User: The target is cold shock protein CspA from Rhodobacterales: MPSGTVKWFNTTKGYGFIEPDEGGKDVFVHISQVERSGLTGLSDNMKVGYELTEGRDGRQMAGDIRPL
The starting antibody Fv, numbered sequentially along each chain (H: heavy, L: light; target residues unprefixed), is: VH: QVQLLESGGKLVKPGGSLRLSCAASGFTFSDYGMIWIRQAPGKGLEWISYIQPILGYAIYADSLMGRFTISRDNAKNSLYLQMNSLRTEDTAVYYCARKDVGPDPDTDEVINYLHWGQGTLVTVSS VL: DIVMTQSPLSLPVTPGEPASISCRSSQSLLDGRGKQDLEWYLQKPGQSPQLLIYLASNRFSGVPDRFSGSGSGTDFTLKISRVEAEDAGVYYCMQNLQIPYTFGGGTKVEIK

The two are predicted to dock like this:
Amino acid sequence: MPSGTVKWFNTTKGYGFIEPDEGGKDVFVHISQVERSGLTGLSDNMKVGYELTEGRDGRQMAGDIRPL
Amino acid sequence: QVQLLESGGKLVKPGGSLRLSCAASGFTFSDYGMIWIRQAPGKGLEWISYIQPILGYAIYADSLMGRFTISRDNAKNSLYLQMNSLRTEDTAVYYCARKDVGPDPDTDEVINYLHWGQGTLVTVSS
Amino acid sequence: DIVMTQSPLSLPVTPGEPASISCRSSQSLLDGRGKQDLEWYLQKPGQSPQLLIYLASNRFSGVPDRFSGSGSGTDFTLKISRVEAEDAGVYYCMQNLQIPYTFGGGTKVEIK
Repeated sequence: MPSGTVKWFNTTKGYGFIEPDEGGKDVFVHISQVERSGLTGLSDNMKVGYELTEGRDGRQMAGDIRPL
Repeated sequence: QVQLLESGGKLVKPGGSLRLSCAASGFTFSDYGMIWIRQAPGKGLEWISYIQPILGYAIYADSLMGRFTISRDNAKNSLYLQMNSLRTEDTAVYYCARKDVGPDPDTDEVINYLHWGQGTLVTVSS
Repeated sequence: DIVMTQSPLSLPVTPGEPASISCRSSQSLLDGRGKQDLEWYLQKPGQSPQLLIYLASNRFSGVPDRFSGSGSGTDFTLKISRVEAEDAGVYYCMQNLQIPYTFGGGTKVEIK
């Protein structure tokens, strides 16, 4: 189960990034995935669980986001 | 293919109301934030409003707050702009736009831009 | 609001000649991640605007390499190395650093 820390998120830009606990490249998160997870936004430094999902261009992004 | 088609523009008198529609096709509408932008004849571009993909929270240009309302119906793949108390300076082509945000596969940058519709002309005149 | 100022307002160009368009912002467009939140759009006659350049200098997919963007902070430039007839239209810069998103006044490029 992937988990990480929200590095940055901005609702008007419509995206942010999660720093994975296991290391590696930061994970892109789109506002629509945040909203589908039942959240209005993400806060900097928030601890989250998430799943990797496929974006519109076939690239991975975070989905199923839950506060930890 | 991505398509955005605005409709409902017409001649209205000052003080009148008008509702614009934007029909979306060729993509999952609920994945995207949406924007209205206008262009007065022979003039530049002016951002009007933004609406979030799912929860529908909206942000407006200060000069238009209280007169215009953006809304969306994700089941109908449609974006709307309700315009009230219209003035002659509201005469413009009105564009809807899809806010495209995602990782660029070639540059590791986040690509963030607007995909524009065709526009619909609103004329406010006596 | 961030004011965006373009110059020149009108730019007649002979085919094959270079063109240069200036855009200045009333405050820095550098965001918290070190990126310049500045885009260039072209509105060809009878068409809606289309993206040319994002993040001040990155060409959008399918845009010919004769287009280049540069600049940082408050001072940005779009260059066309050899103008072609299809490049005619109105060019706009746009900042997307903060709401309200704002546009330059436009530069009309005319082909002679």
All structures and outcomes here are computed predictions, not measurements.

For the first step, is binding predicted to get worse or better with H:P53H/H:L55H?

Model: Much worse, most likely. In CDR-H2, H:P53 rests against helix residues I31 and S32, while H:L55 touches E35 and T40. With both histidines, no reliable pose emerges, so the cause is unclear.

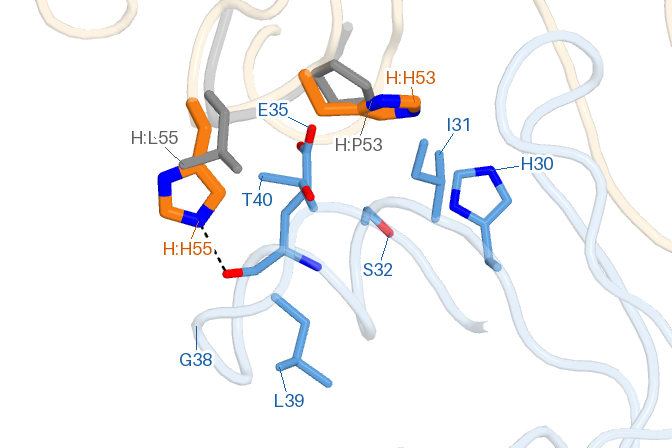
H:P53H/H:L55H near I31, S32, E35 and T40, with old side chains gray, new ones orange and target residues blue. Throughout, dashed lines are the polar contacts of just the one model drawn; the text goes by what most predictions agree on, which may be fewer bonds.

User: Would you estimate that H:V101Y/L:I99S strengthens, weakens or preserves binding?

Model: Weakens, by this estimate. H:V101 in CDR-H3 sits against the strand aromatics Y15 and F28. Tyrosine reaches H30 and R56 but leaves Y15, and neighboring loop residues lose aromatic contacts, perhaps displaced by its bulk. L:I99S trades packing against T12 for a hydrogen bond.

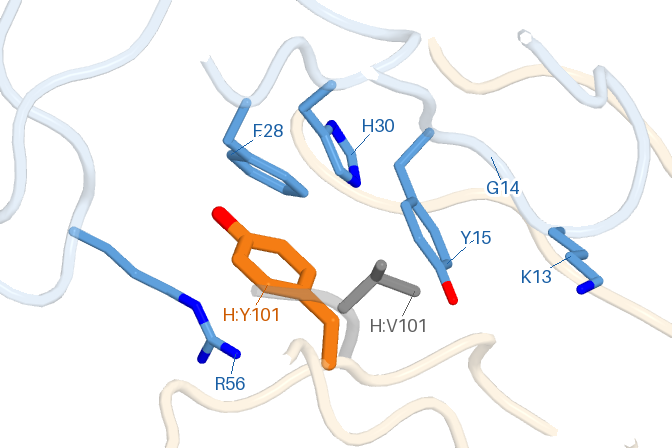
H:V101Y near Y15, F28, H30 and R56.

User: Is H:V101A/H:P105E predicted to bind more tightly than the current lead?

Model: No, predicted binding is weaker. Alanine keeps Y15 but loses F28, and glutamate only grazes R59, where proline packed. Both substitutions plausibly leave the target's surface less well covered.

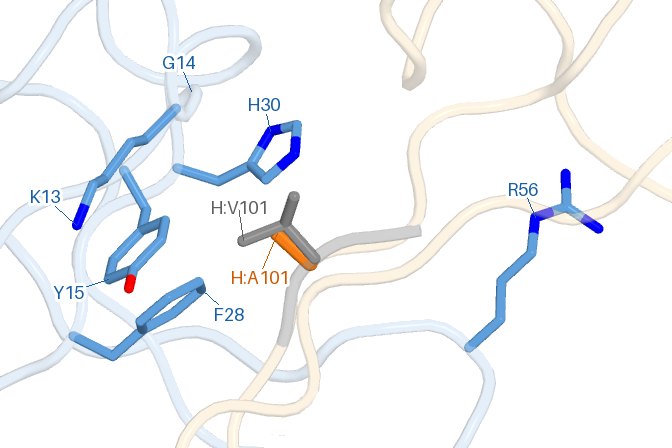
H:V101A near Y15 and F28.

User: What is the expected effect of H:L55R/H:D104R?

Model: Decline. H:R55 keeps leucine's contacts and adds a hydrogen bond to G38's backbone, but H:Y57 leaves T40 and H:S30 loses its backbone bond to R36. Position H:104 stays at the fringe of R59, where a positive charge may be unwelcome.

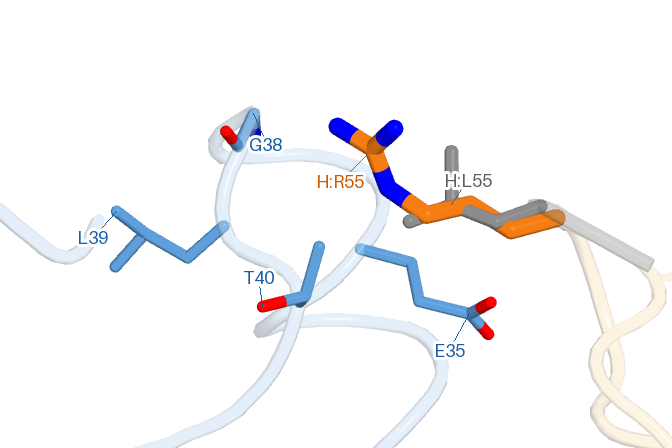
H:L55R near E35, G38 and T40.

User: Should binding get worse or better with H:K99E/H:P103Y?

Model: Better, most likely, making this the current lead. H:Y103 packs against F17 and F28, where proline met F28 and R59; a broad ring should suit these exposed aromatics. H:K99E gives up packing against K13 but removes a positive charge beside it. H:D31 also gains contact with R56. Either substitution could drive the gain.

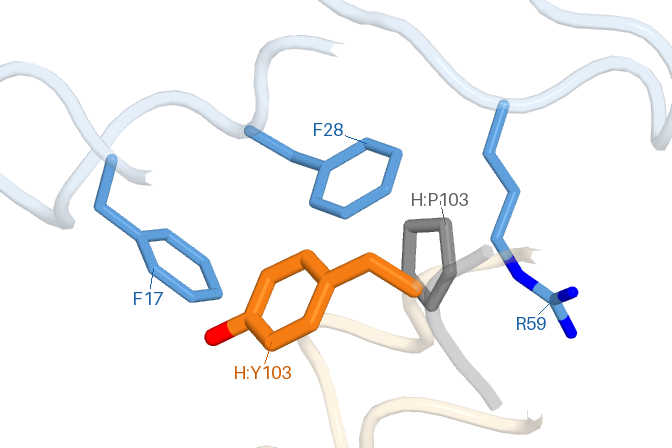
H:P103Y near F17, F28 and R59.

User: What is your estimate for H:P53S/H:Y103P: stronger, weaker or preserved binding?

Model: Much weaker, by this estimate. H:S53 hydrogen-bonds to E35 but abandons proline's packing against I31 and S32. Restoring H:P103 exchanges F17 for R59. The new polar contacts apparently cannot replace the lost packing.

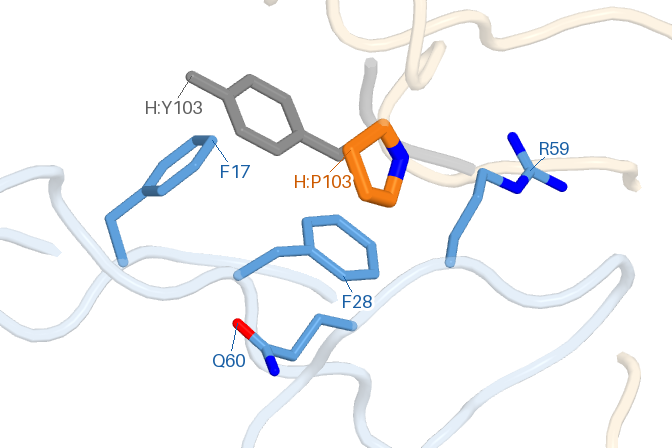
H:Y103P near F17, F28 and R59.

User: Is H:Y32P/H:Y103E expected to bind more tightly than the current lead?

Model: No, predicted binding is far weaker. H:Y32 in CDR-H1 packs against and hydrogen-bonds to R56; proline does neither, and H:D31 loses its backbone bond there too. H:E103 leaves F17 and puts a charge against F28, probably a poor match.

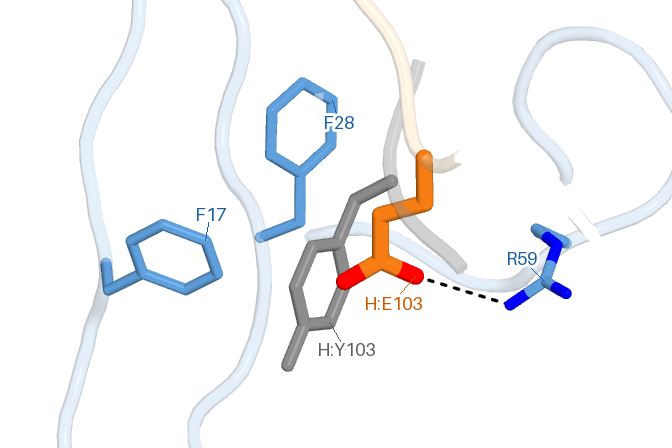
H:Y103E near F17, F28 and R59.

User: Describe the predicted consequence of H:G56Y/L:Y101R.

Model: Decline. Position H:56 only brushes E35 before and after, L:101 loses its faint contact with K13, and H:Q52 leaves I31. These small shifts do not clearly explain the result.

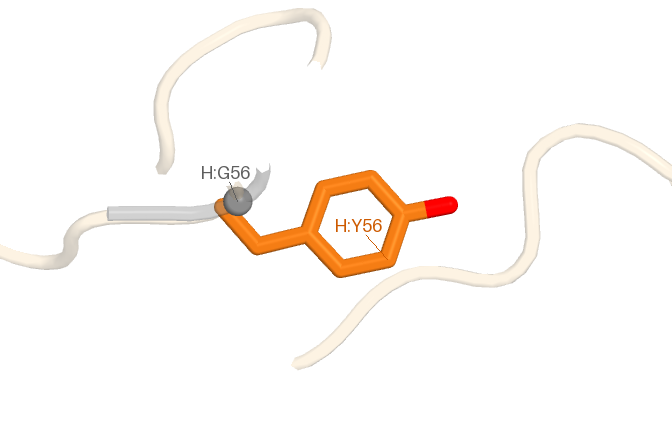
H:G56Y, with no target residue close enough to be drawn.

User: Is binding likely to be worse or better with H:D31E/L:L97G?

Model: Much worse, most likely. H:D31 forms a salt bridge with R36 and holds R56 through packing and a backbone hydrogen bond. Glutamate keeps the charge but only skims both, suggesting that length matters. In CDR-L3, both L:97 and L:N96 lose backbone bonds to K13, perhaps because glycine loosens the loop.

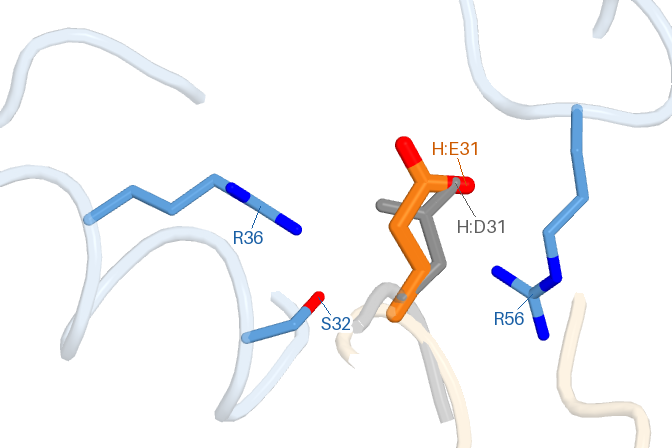
H:D31E near S32, R36 and R56.

User: By your estimate, does H:L55F/H:Y103P strengthen, weaken or preserve binding?

Model: Roughly preserves it, by this estimate. H:F55 keeps leucine's contacts and adds G38. H:P103 loses F17, while H:V110 regains F28. Since H:Y103P is tolerated here, H:P53S becomes the likelier cause of the earlier large drop. The current lead stays.

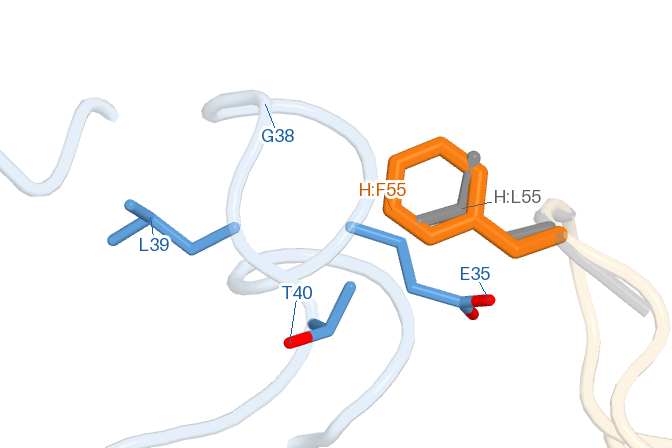
H:L55F near E35, G38 and T40.

User: Does H:V101I/L:G32K bind more tightly than the current lead in the predictions?

Model: Yes, it is predicted to bind more tightly and becomes the current lead. Isoleucine keeps valine's contacts with Y15, F28, H30 and R56, possibly filling the space more fully. In CDR-L1, L:K32 lies against W8, where glycine had no stable contact; lysine's long chain and charge can suit an indole ring. Their contributions cannot be separated.

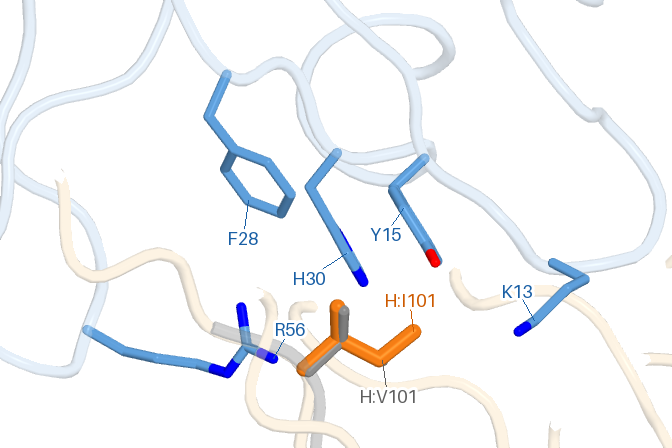
H:V101I near Y15, F28, H30 and R56.

User: What is the modelled consequence of H:Q52S/H:G102Y/H:D104N?

Model: Improvement. All three are carried forward. H:S52 hydrogen-bonds to E35, whereas glutamine bonded to T11's backbone, and H:Y57 now packs against T11. H:Y102 adds packing against D57, which glycine hardly reached. These gains may outweigh H:D104N giving up a salt bridge with R59.

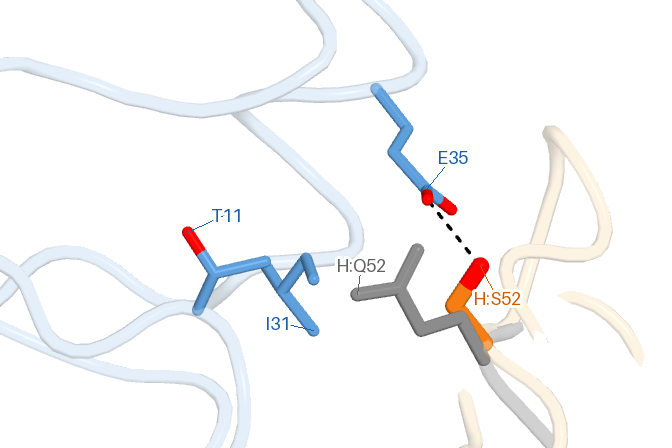
H:Q52S near T11, I31 and E35.

User: Is predicted binding worse or better with H:S30M/H:P53V?

Model: Worse, most likely. H:M30 keeps the backbone bond to R36 but loses serine's side-chain bond. H:V53 retains S32 and gains a backbone bond to E35, yet loses I31, while H:I101 slips off F28. Proline's ring may fit this helix especially well.

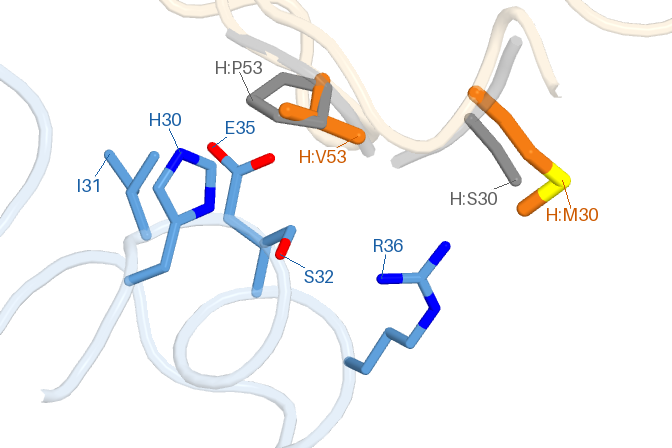
H:S30M/H:P53V near I31, S32, E35 and R36.

User: Do you estimate that H:P53D/L:I99L strengthens, weakens or preserves binding?

Model: Weakens it greatly, by this estimate. H:D53 loses I31 and brings a negative charge close to E35. L:L99 packs against T12 as isoleucine did, so the aspartate is the likelier cause.

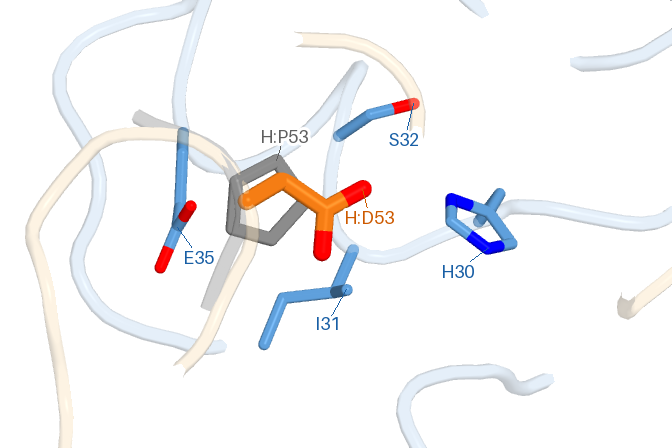
H:P53D near I31, S32 and E35.

User: Should H:L55H/H:D106Q bind more tightly than the current lead?

Model: No, predicted binding is essentially unchanged. H:H55 exchanges T40 for G38 and adds a hydrogen bond to E35's backbone, while H:D106Q removes a salt bridge with R59. Histidine's being tolerated here points to H:P53H as the problem in the first step.

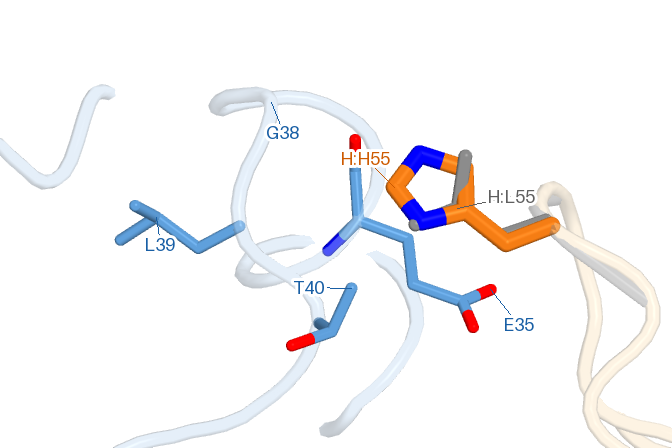
H:L55H near E35, G38 and T40.

User: Give the expected binding effect of H:L55Y/H:N112Q.

Model: None. H:Y55 extends leucine's contacts to G38 and L39, and H:Q112 hydrogen-bonds to K13, which asparagine only grazed. The extra contacts bring no clear benefit, perhaps because these polar groups bond equally well to water.

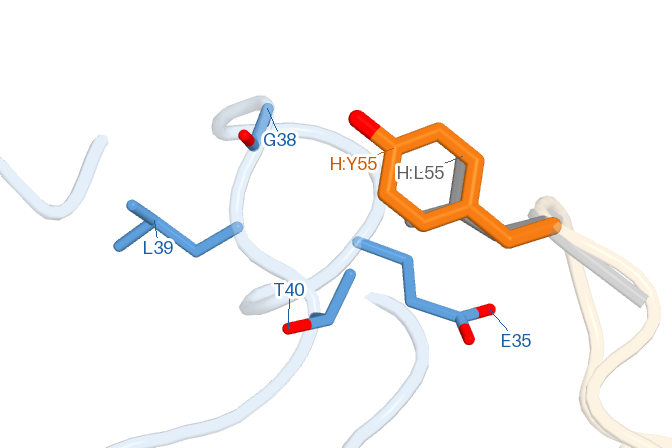
H:L55Y near E35, G38, L39 and T40.

User: Is binding predicted to get worse or better with H:S30D/H:L55K/H:P105D?

Model: Most likely neither. H:D30 turns a hydrogen bond with R36 into a salt bridge, and H:D105 replaces packing against R59 with another. H:K55 exchanges T40 for G38. All three keep their backbone bonds, and the new charge pairs may only repay the cost of shedding water.

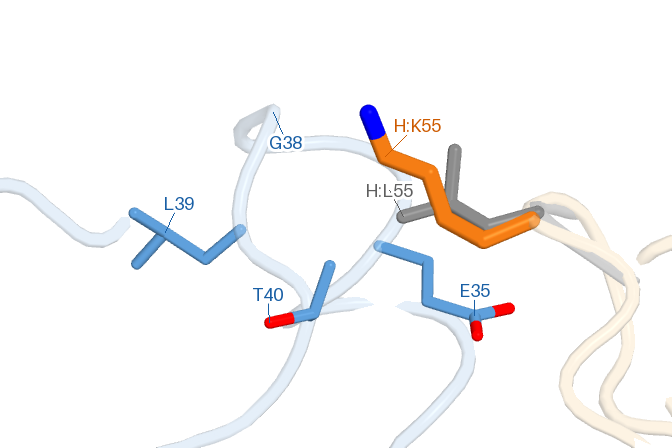
H:L55K near E35, G38 and T40.

User: Which design is best overall, and what does this target want?

Model: The best carries H:Q52S/H:K99E/H:V101I/H:G102Y/H:P103Y/H:D104N/L:G32K. It has a confidently modelled interface and is predicted to bind far better than the start: VH: QVQLLESGGKLVKPGGSLRLSCAASGFTFSDYGMIWIRQAPGKGLEWISYISPILGYAIYADSLMGRFTISRDNAKNSLYLQMNSLRTEDTAVYYCAREDIYYNPDTDEVINYLHWGQGTLVTVSS VL: DIVMTQSPLSLPVTPGEPASISCRSSQSLLDKRGKQDLEWYLQKPGQSPQLLIYLASNRFSGVPDRFSGSGSGTDFTLKISRVEAEDAGVYYCMQNLQIPYTFGGGTKVEIK

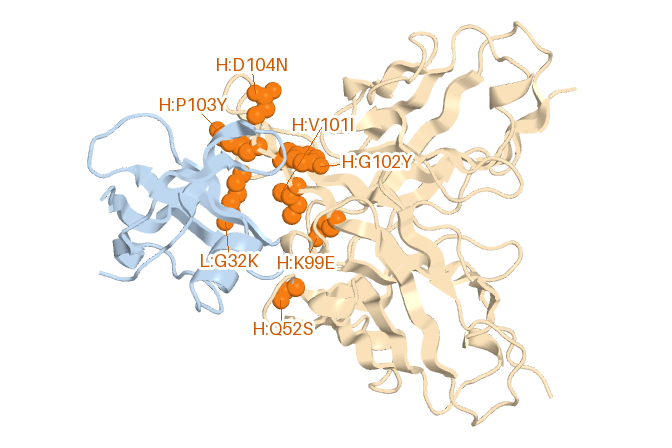
The final complex, with the target pale blue, the binder pale orange and side chains that differ from the start as orange spheres.

The predictions favor covering the target's exposed aromatics, although the substitutions come in groups, so individual credit is inferred. Y15, F17, F28 and H30 take a branched hydrophobic residue at H:101, supported by H:V110 and H:Y103, though proline can serve at H:103. L:K32 covers W8, and H:Y102 covers D57.

Along the helix, the predictions favor H:P53 against I31 and S32, with H:S52 and the backbones of H:54 and H:55 bonding to E35. The side chain at H:55 can vary widely. R36 and R56 suit the short acid H:D31 and aromatic H:Y32, while K13 is held by L:D37 and the backbones of L:N96 and L:L97.

They disfavor replacing H:P53, especially with an acid near E35, and variants with alanine or tyrosine at H:101, glutamate at H:103, or disrupted contacts to R36, R56 and K13. Extra hydrogen bonds or salt bridges alone are no reason to expect tighter binding.